Interviewer: A tryptophan on a strand, flanked by a helix and a loop, is the most distinctive residue at this site on the DUF559 domain-containing protein from Alphaproteobacteria.

The target sequence, which may be one domain of the protein, is: MSLRDKLTDAERILWSRLKGRQLGGWQFRTQHPISPYIVDFAVVKLKLAIELDGATHSTAEERANDERRRTSLEGHGWSVLRFWNAEVYNNLEGVLASIEARLPPRA

The starting design, a helical minibinder of 78 residues, is: MDELDRRMEETAKEGDSEDDLLAARLVFAPLYQAQLRREQPGLSQEQINRKVDRKMDDFARLFRRLLGEKLRERARRQ

The predicted pose of the binder on its target:
């Protein structure tokens, strides 16, 4: 099963810029488990998670579920950055800058 | 149907790979956002993001349907 079969279009676009240590020299992983959740991208060494949200995150119930997810991830020591899919499409360089701001310089 | 919709349909008809679709999303999403801001100035950024995401998903479904037809047609002719 190829990586393309597991990722959304927004995730594939962002991954094309994160893979291979392209951003700050850091290793990103896709679809990383942090039980009971799977996060879209992770820098495991930094406990940094990145999440891309589509239009389906609009109801009050969906927002409450997102808050429980965020609280759980933070309770396990993870920092979470969240972006809309539309931000990846409309402002990829801004998304990358926001992520890079969370990455310490490598020695 | 407006000019942006026509361009998107033409691009979907001409598209030949998943990479073409991803490139097209990066072209059309900012154009649609600009159109929304011009035509519906009261929308919040969150509302714009939702509409752009839905529009791009609709485009992707069309693009993939047409791509699949092209690939099946090519396989049958080979």
């Amino acid at each position: 099963m190829s990586l393309r079969d597991k990722l959304t279009d927004a995730e594939r676009i962002l991954w094309s810029r994160l893979k291979g240590r392209q951003l700050g020299g850091w290793q990103f992983r896709t679809q990383h488990p942090i039980s009971p959740y799977i996060v879209d991208f992770a820098v495991v060494k930094l406990k940094l998670a990145i999440e891309l949200d589509g239009a389906t995150h609009s109801t009050a119930e969906e927002r409450a579920n997102d808050e429980r997810r965020r609280t759980s991830l933070e309770g396990h020591g993870w920092s979470v950055l969240r972006f809309w899919n539309a931000e990846v499409y409309n402002n990829l360089e801004g998304v990358l800058a926001s992520i890079e701001a969370r990455l310490p310089p490598r020695a | 149907m407006d000019e942006l919709d026509r361009r998107m349909e033409e691009t979907a008809k001409e598209g030949d790979s998943e990479d073409d679709l991803l490139a097209a999303r990066l072209v059309f999403a900012p154009l649609y956002q600009a159109q929304l801001r011009r035509e519906q100035p009261g929308l919040s950024q969150e509302q714009i993001n939702r509409k752009v995401d839905r529009k791009m998903d609709d485009f992707a479904r069309l693009f993939r349907r047409l791509l699949g037809e092209k690939l099946r047609e090519r396989a049958r002719r080979q």

How is each round judged?

Designer: Against the template, meaning the best design so far. Structures and outcomes alike come from computation, and none is measured in an assay. The first template is the starting design, which has no reliable placement on the target.

Interviewer: Is M56Q, in the binder's third helix, worth pursuing?

Designer: No, it is predicted to bind worse. A hydrophobic side chain becomes a polar amide, but neither version docks reliably, so contacts cannot explain the loss.

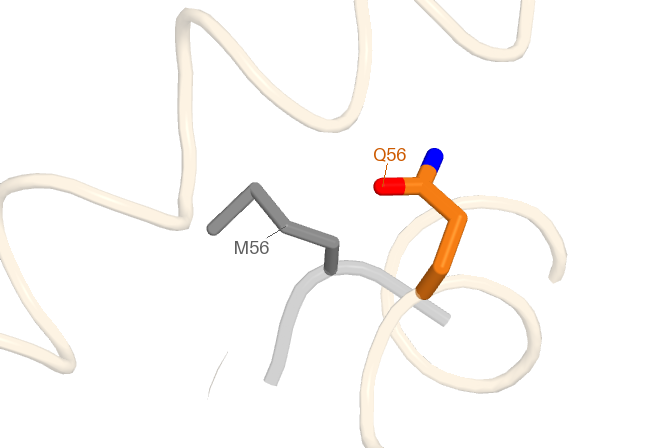
M56Q, with the old binder laid onto the new pose, the old side chain gray and the new one orange; target residues, blue in these close-ups, are too distant to draw here. Each close-up shows one of several predicted models, with close polar atoms joined by dashes; some don't hold up in repeat predictions, and the text doesn't count them.

Interviewer: Does the binder gain or lose affinity with R25W and Q33H, both in its second helix?

Designer: It loses predicted affinity. Two flexible polar side chains become rings, and the binder's placement stays uncertain. Neither substitution can be blamed alone.

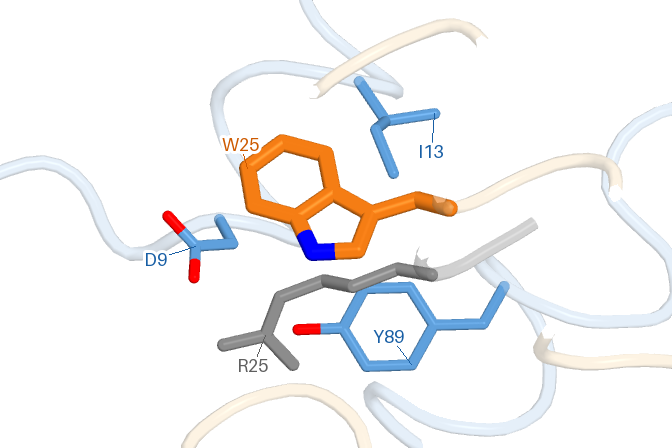
R25W, shown with the target's Asp9, Ile13 and Tyr89.

Interviewer: What consequence do V52I and R64A have?

Designer: Modelled binding becomes weaker. The pair enlarges one hydrophobic side chain and removes a positive charge on the binder's third helix. There is no dependable interface to interpret, before or after.

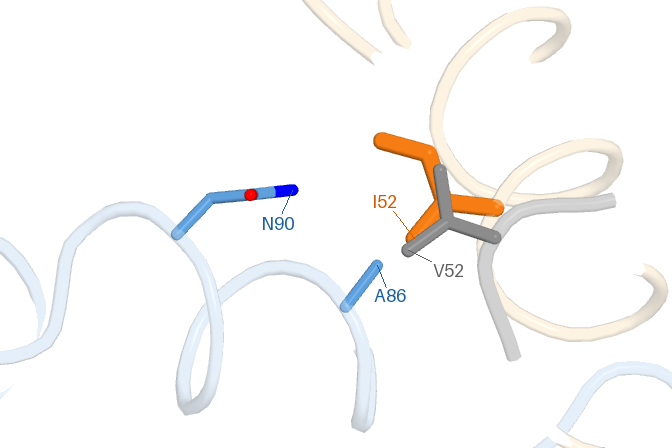
V52I, shown with the target's Ala86 and Asn90.

Interviewer: Can L26K with R64S out-bind the template?

Designer: No, it is predicted to fall short. The binder's second helix trades a leucine for a positive charge, while its third loses an arginine. Docking remains unresolved, and so does the cause.

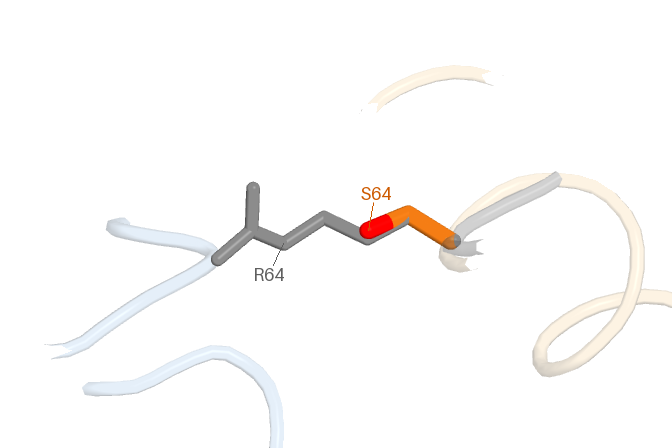
R64S, with the old binder laid onto the new pose and no target residue near enough to draw.

Interviewer: In which direction do N49I and D53T push binding?

Designer: Downward, in the prediction. Two polar residues a turn apart on the binder's third helix become beta-branched. Such side chains generally suit helices only moderately, but without a trustworthy pose I cannot assign a cause.

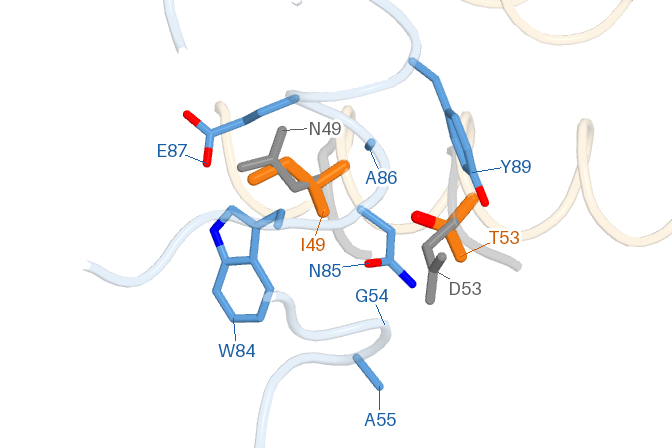
N49I and D53T, shown with target residues including Ala55, Trp84, Asn85 and Ala86.

Interviewer: Does the variant with L22F and E46G bind less well than the template?

Designer: Yes, less well, as computed. The binder gains a ring on its second helix and a glycine on its third, and still finds no definite position. Glycine can loosen a helix, though this round doesn't separate the two substitutions.

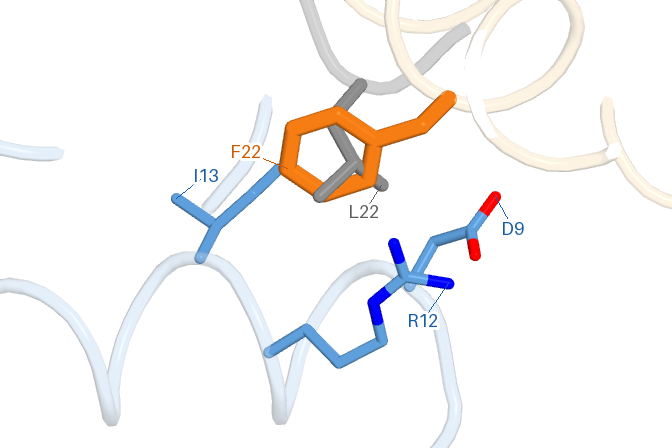
L22F, shown with the target's Asp9, Arg12 and Ile13.

Interviewer: Is E18Q with D19E worth pursuing?

Designer: No, its predicted binding is worse. One acid on the binder's second helix is neutralized and its neighbour lengthened. The placement is too doubtful to say why that hurts.

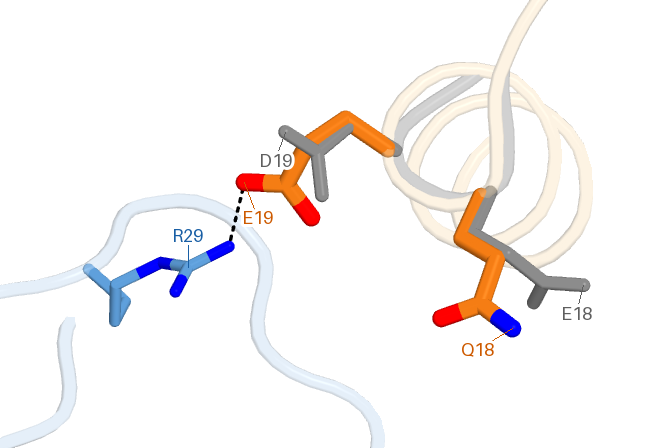
E18Q and D19E, with the old binder laid onto the new pose and the target's Arg29 drawn.

Interviewer: Tell me whether A60L gains or loses affinity.

Designer: It is expected to lose affinity. Extra hydrophobic bulk at this point on the third helix doesn't settle the binder onto the target, leaving no contacts to reason from.

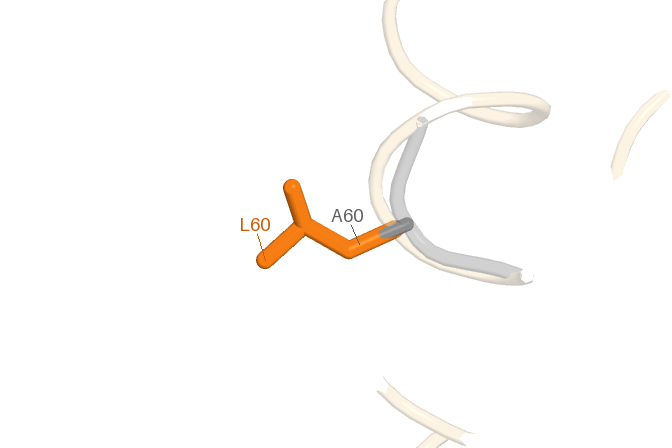
A60L, with the old binder laid onto the new pose and no target residue within drawing range.

Interviewer: What does L21R do to binding?

Designer: Predicted binding weakens. A hydrophobic residue on the binder's second helix becomes charged, and the docking is still too uncertain to explain the result. The starting design remains the template.

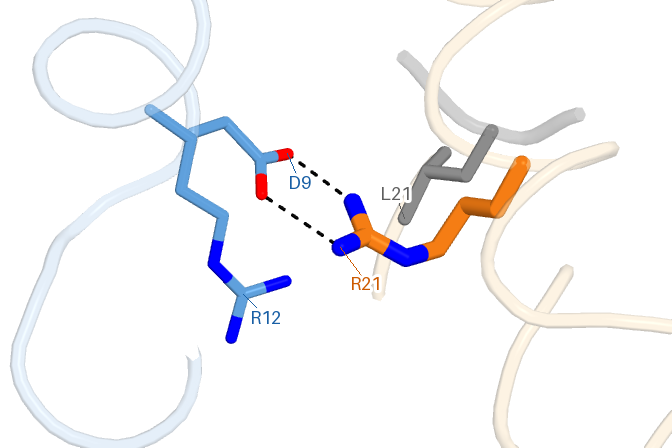
L21R, shown with the target's Asp9 and Arg12.

Interviewer: Can N49F out-bind the template?

Designer: Yes, by a large predicted margin. With Asn49 on its third helix, the binder has no settled position. With Phe49 it does, and the ring lies against the target's Trp84, Ala86 and Glu87. My inference is that a broad aromatic face anchors the binder by covering the tryptophan and the small alanine nearby. Isoleucine, tried here earlier, lacks that face, although D53T clouds the comparison. N49F enters the template.

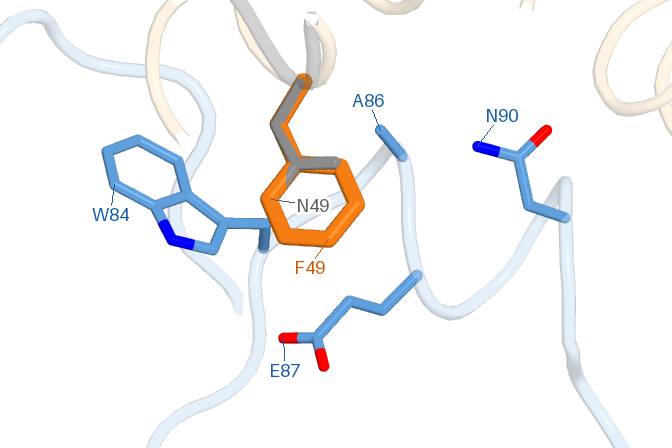
N49F, shown with the target's Trp84, Ala86, Glu87 and Asn90.

Interviewer: Which way does F49M push binding?

Designer: Steeply downward, as modelled. Methionine still touches the target's Trp84 and Ala86, but no longer Glu87. The binder's Arg50 also loses its hydrogen bond to the backbone of target Ala55, and the binder's Asp53 loses its packing against target Asn85. Hydrophobicity alone seems insufficient: the rigid ring may also hold neighbouring residues in register. Phe49 stays.

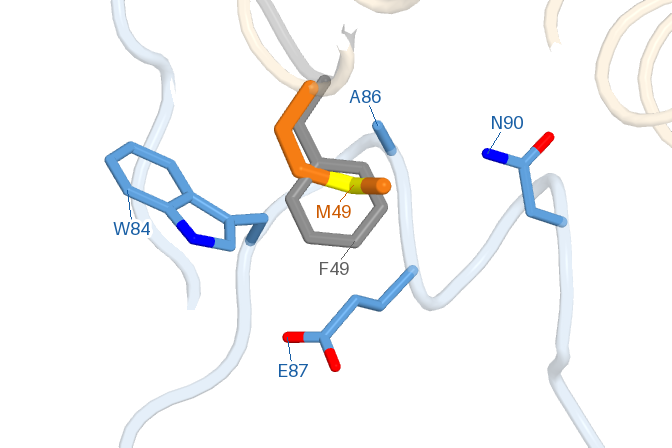
F49M, shown with the target's Trp84, Ala86, Glu87 and Asn90.

Interviewer: Does E46M bind less well than the template?

Designer: Yes, far less well in the prediction. On the binder's third helix, glutamate and methionine both rest against the target's Trp84, but the packing between binder Asp53 and target Asn85 disappears. Perhaps this position needs a polar tip to keep the helix seated, though the contacts only partly explain so large a drop. Glu46 is retained.

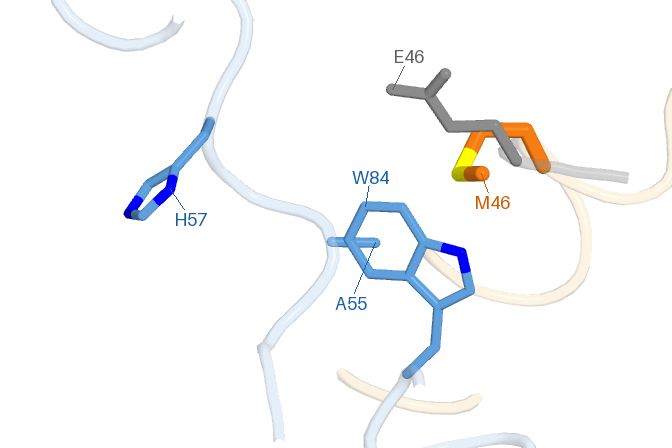
E46M, shown with the target's Ala55, His57 and Trp84.

Interviewer: Is V27K worth pursuing?

Designer: Yes, it is predicted to bind better. Neither valine nor lysine at this spot on the binder's second helix makes a lasting contact with the target, so the interface doesn't explain the gain. Lysine favors helices and tolerates water better than valine, which might help the binder itself. V27K joins N49F in the template.

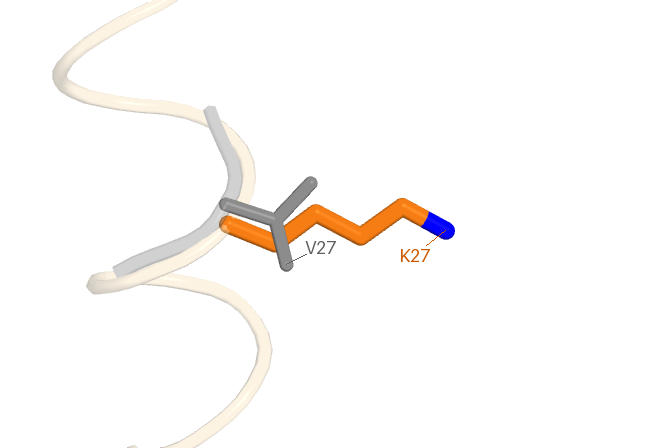
V27K, with no target residue close enough to draw.

Interviewer: Do L22F and R25I together gain or lose affinity?

Designer: They gain predicted affinity. Both lie on the binder's second helix. Leu22 touches the target's Asp9 and Ile13, and Phe22 keeps those while reaching Arg12. The binder's Arg25 has a salt bridge with target Asp9 and a hydrogen bond to target Tyr89. Ile25 gives up both, along with any contact with Asp9, but stays against Ile13 and Tyr89. The binder's Pro30 also comes to rest on target Asn90.

Interviewer: How do you read that exchange?

Designer: Close hydrophobic packing around the target's Ile13 and Tyr89 may be worth more than those polar bonds, which compete with water. Neither substitution earns the credit alone. L22F also appears in an earlier losing pair, but with E46G and without Phe49, so context probably matters. Both L22F and R25I are carried forward.

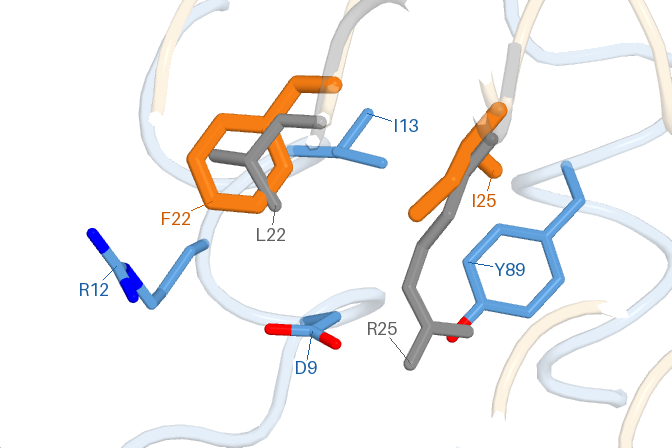
L22F and R25I, shown with the target's Asp9, Arg12, Ile13 and Tyr89.

Interviewer: What consequence does D53H have?

Designer: Essentially none; computed binding is about the same. Asp53, on the binder's third helix, touches the target's Ala55 and Asn85 and hydrogen-bonds to both, in Ala55's case through the backbone. Histidine loses those bonds and lies against target Gly54 and Asn85. Its ring may compensate through packing. The template keeps Asp53.

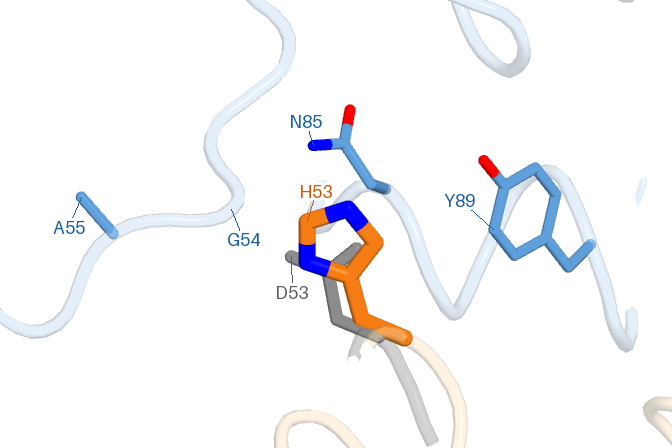
D53H, shown with the target's Gly54, Ala55, Asn85 and Tyr89.

Interviewer: Can E46Y out-bind the template?

Designer: No, the prediction is roughly a tie. Tyrosine preserves the contact with the target's Trp84 and adds a hydrogen bond to Thr56, while the binder's Arg50 stops packing against target Ala55. Gain and loss may cancel. Glutamate and tyrosine both have a polar end that methionine lacks, which fits the earlier reading, although the template has changed since. Glu46 stays.

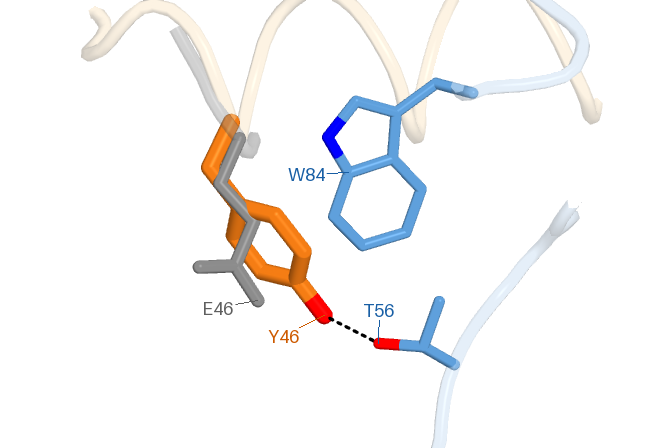
E46Y, shown with the target's Thr56 and Trp84.

Interviewer: In which direction does R50K push binding?

Designer: Predicted binding stays about where it is. Arg50, on the binder's third helix, hydrogen-bonds to the backbone of target Ala55 and lies against Ala55 and Ser58. Lysine keeps only the packing with Ala55. That suggests the arginine's extra contacts with this loop are dispensable, at least when a long, positive side chain remains. The template is unchanged.

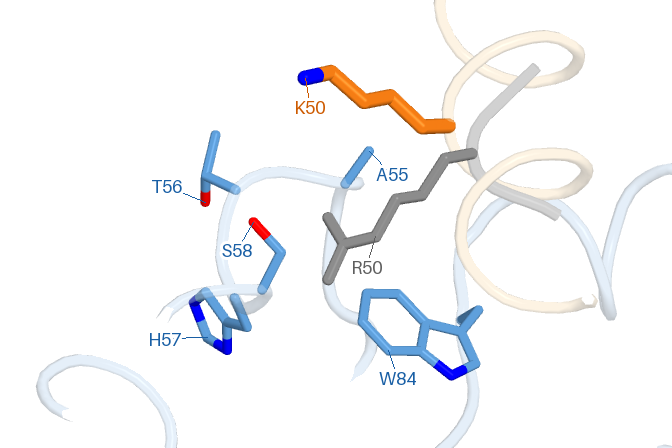
R50K, shown with the target's Ala55, Thr56, His57, Ser58 and Trp84.

Interviewer: Which design comes out best overall?

Designer: The one carrying L22F, R25I, V27K and N49F. It is predicted to bind far better than the start, and its interface is modelled with confidence.

Its sequence is: MDELDRRMEETAKEGDSEDDLFAAILKFAPLYQAQLRREQPGLSQEQIFRKVDRKMDDFARLFRRLLGEKLRERARRQ

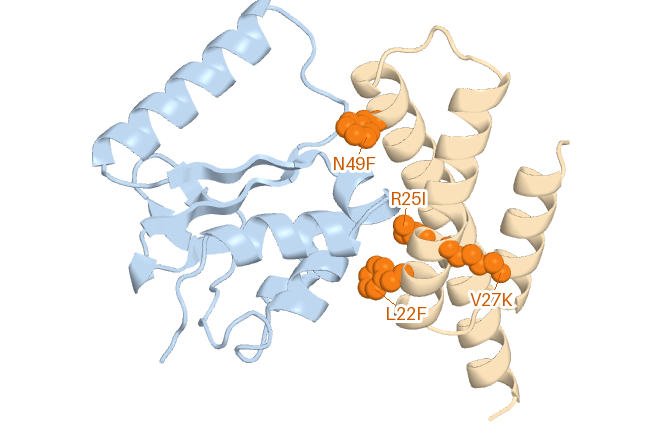
The whole final complex, with the target pale blue, the binder pale orange and the side chains that differ from the start as orange spheres.

Interviewer: So what does this target want from a binder?

Designer: Above all, the predictions favor phenylalanine at binder position 49, against the target's Trp84, Ala86 and Glu87. They also favor a hydrophobic face on the second helix, where Phe22 and Ile25, supported only as a pair, join Leu26 and Ala29 in covering the patch around target Ile13 and Tyr89. The binder's Met56 touches that tyrosine too. Lysine is preferred to valine at binder position 27, for reasons the contacts don't reveal.

Polar contacts surround this core. Binder Glu18 pairs with target Arg12, and binder Arg64 with target Asp9, though each also sits near a like charge. Binder Gln33 hydrogen-bonds to target Asn90. No round isolates the value of these contacts. Beside the target's Ala55 loop there is some latitude: binder position 50 accepts arginine or lysine, and position 53 aspartate or histidine. Position 46, against target Trp84, appears to want a side chain that packs yet ends in a polar group, such as glutamate or tyrosine.

The predictions argue against methionine at binder position 46 or 49, where simply being hydrophobic seems not to be enough.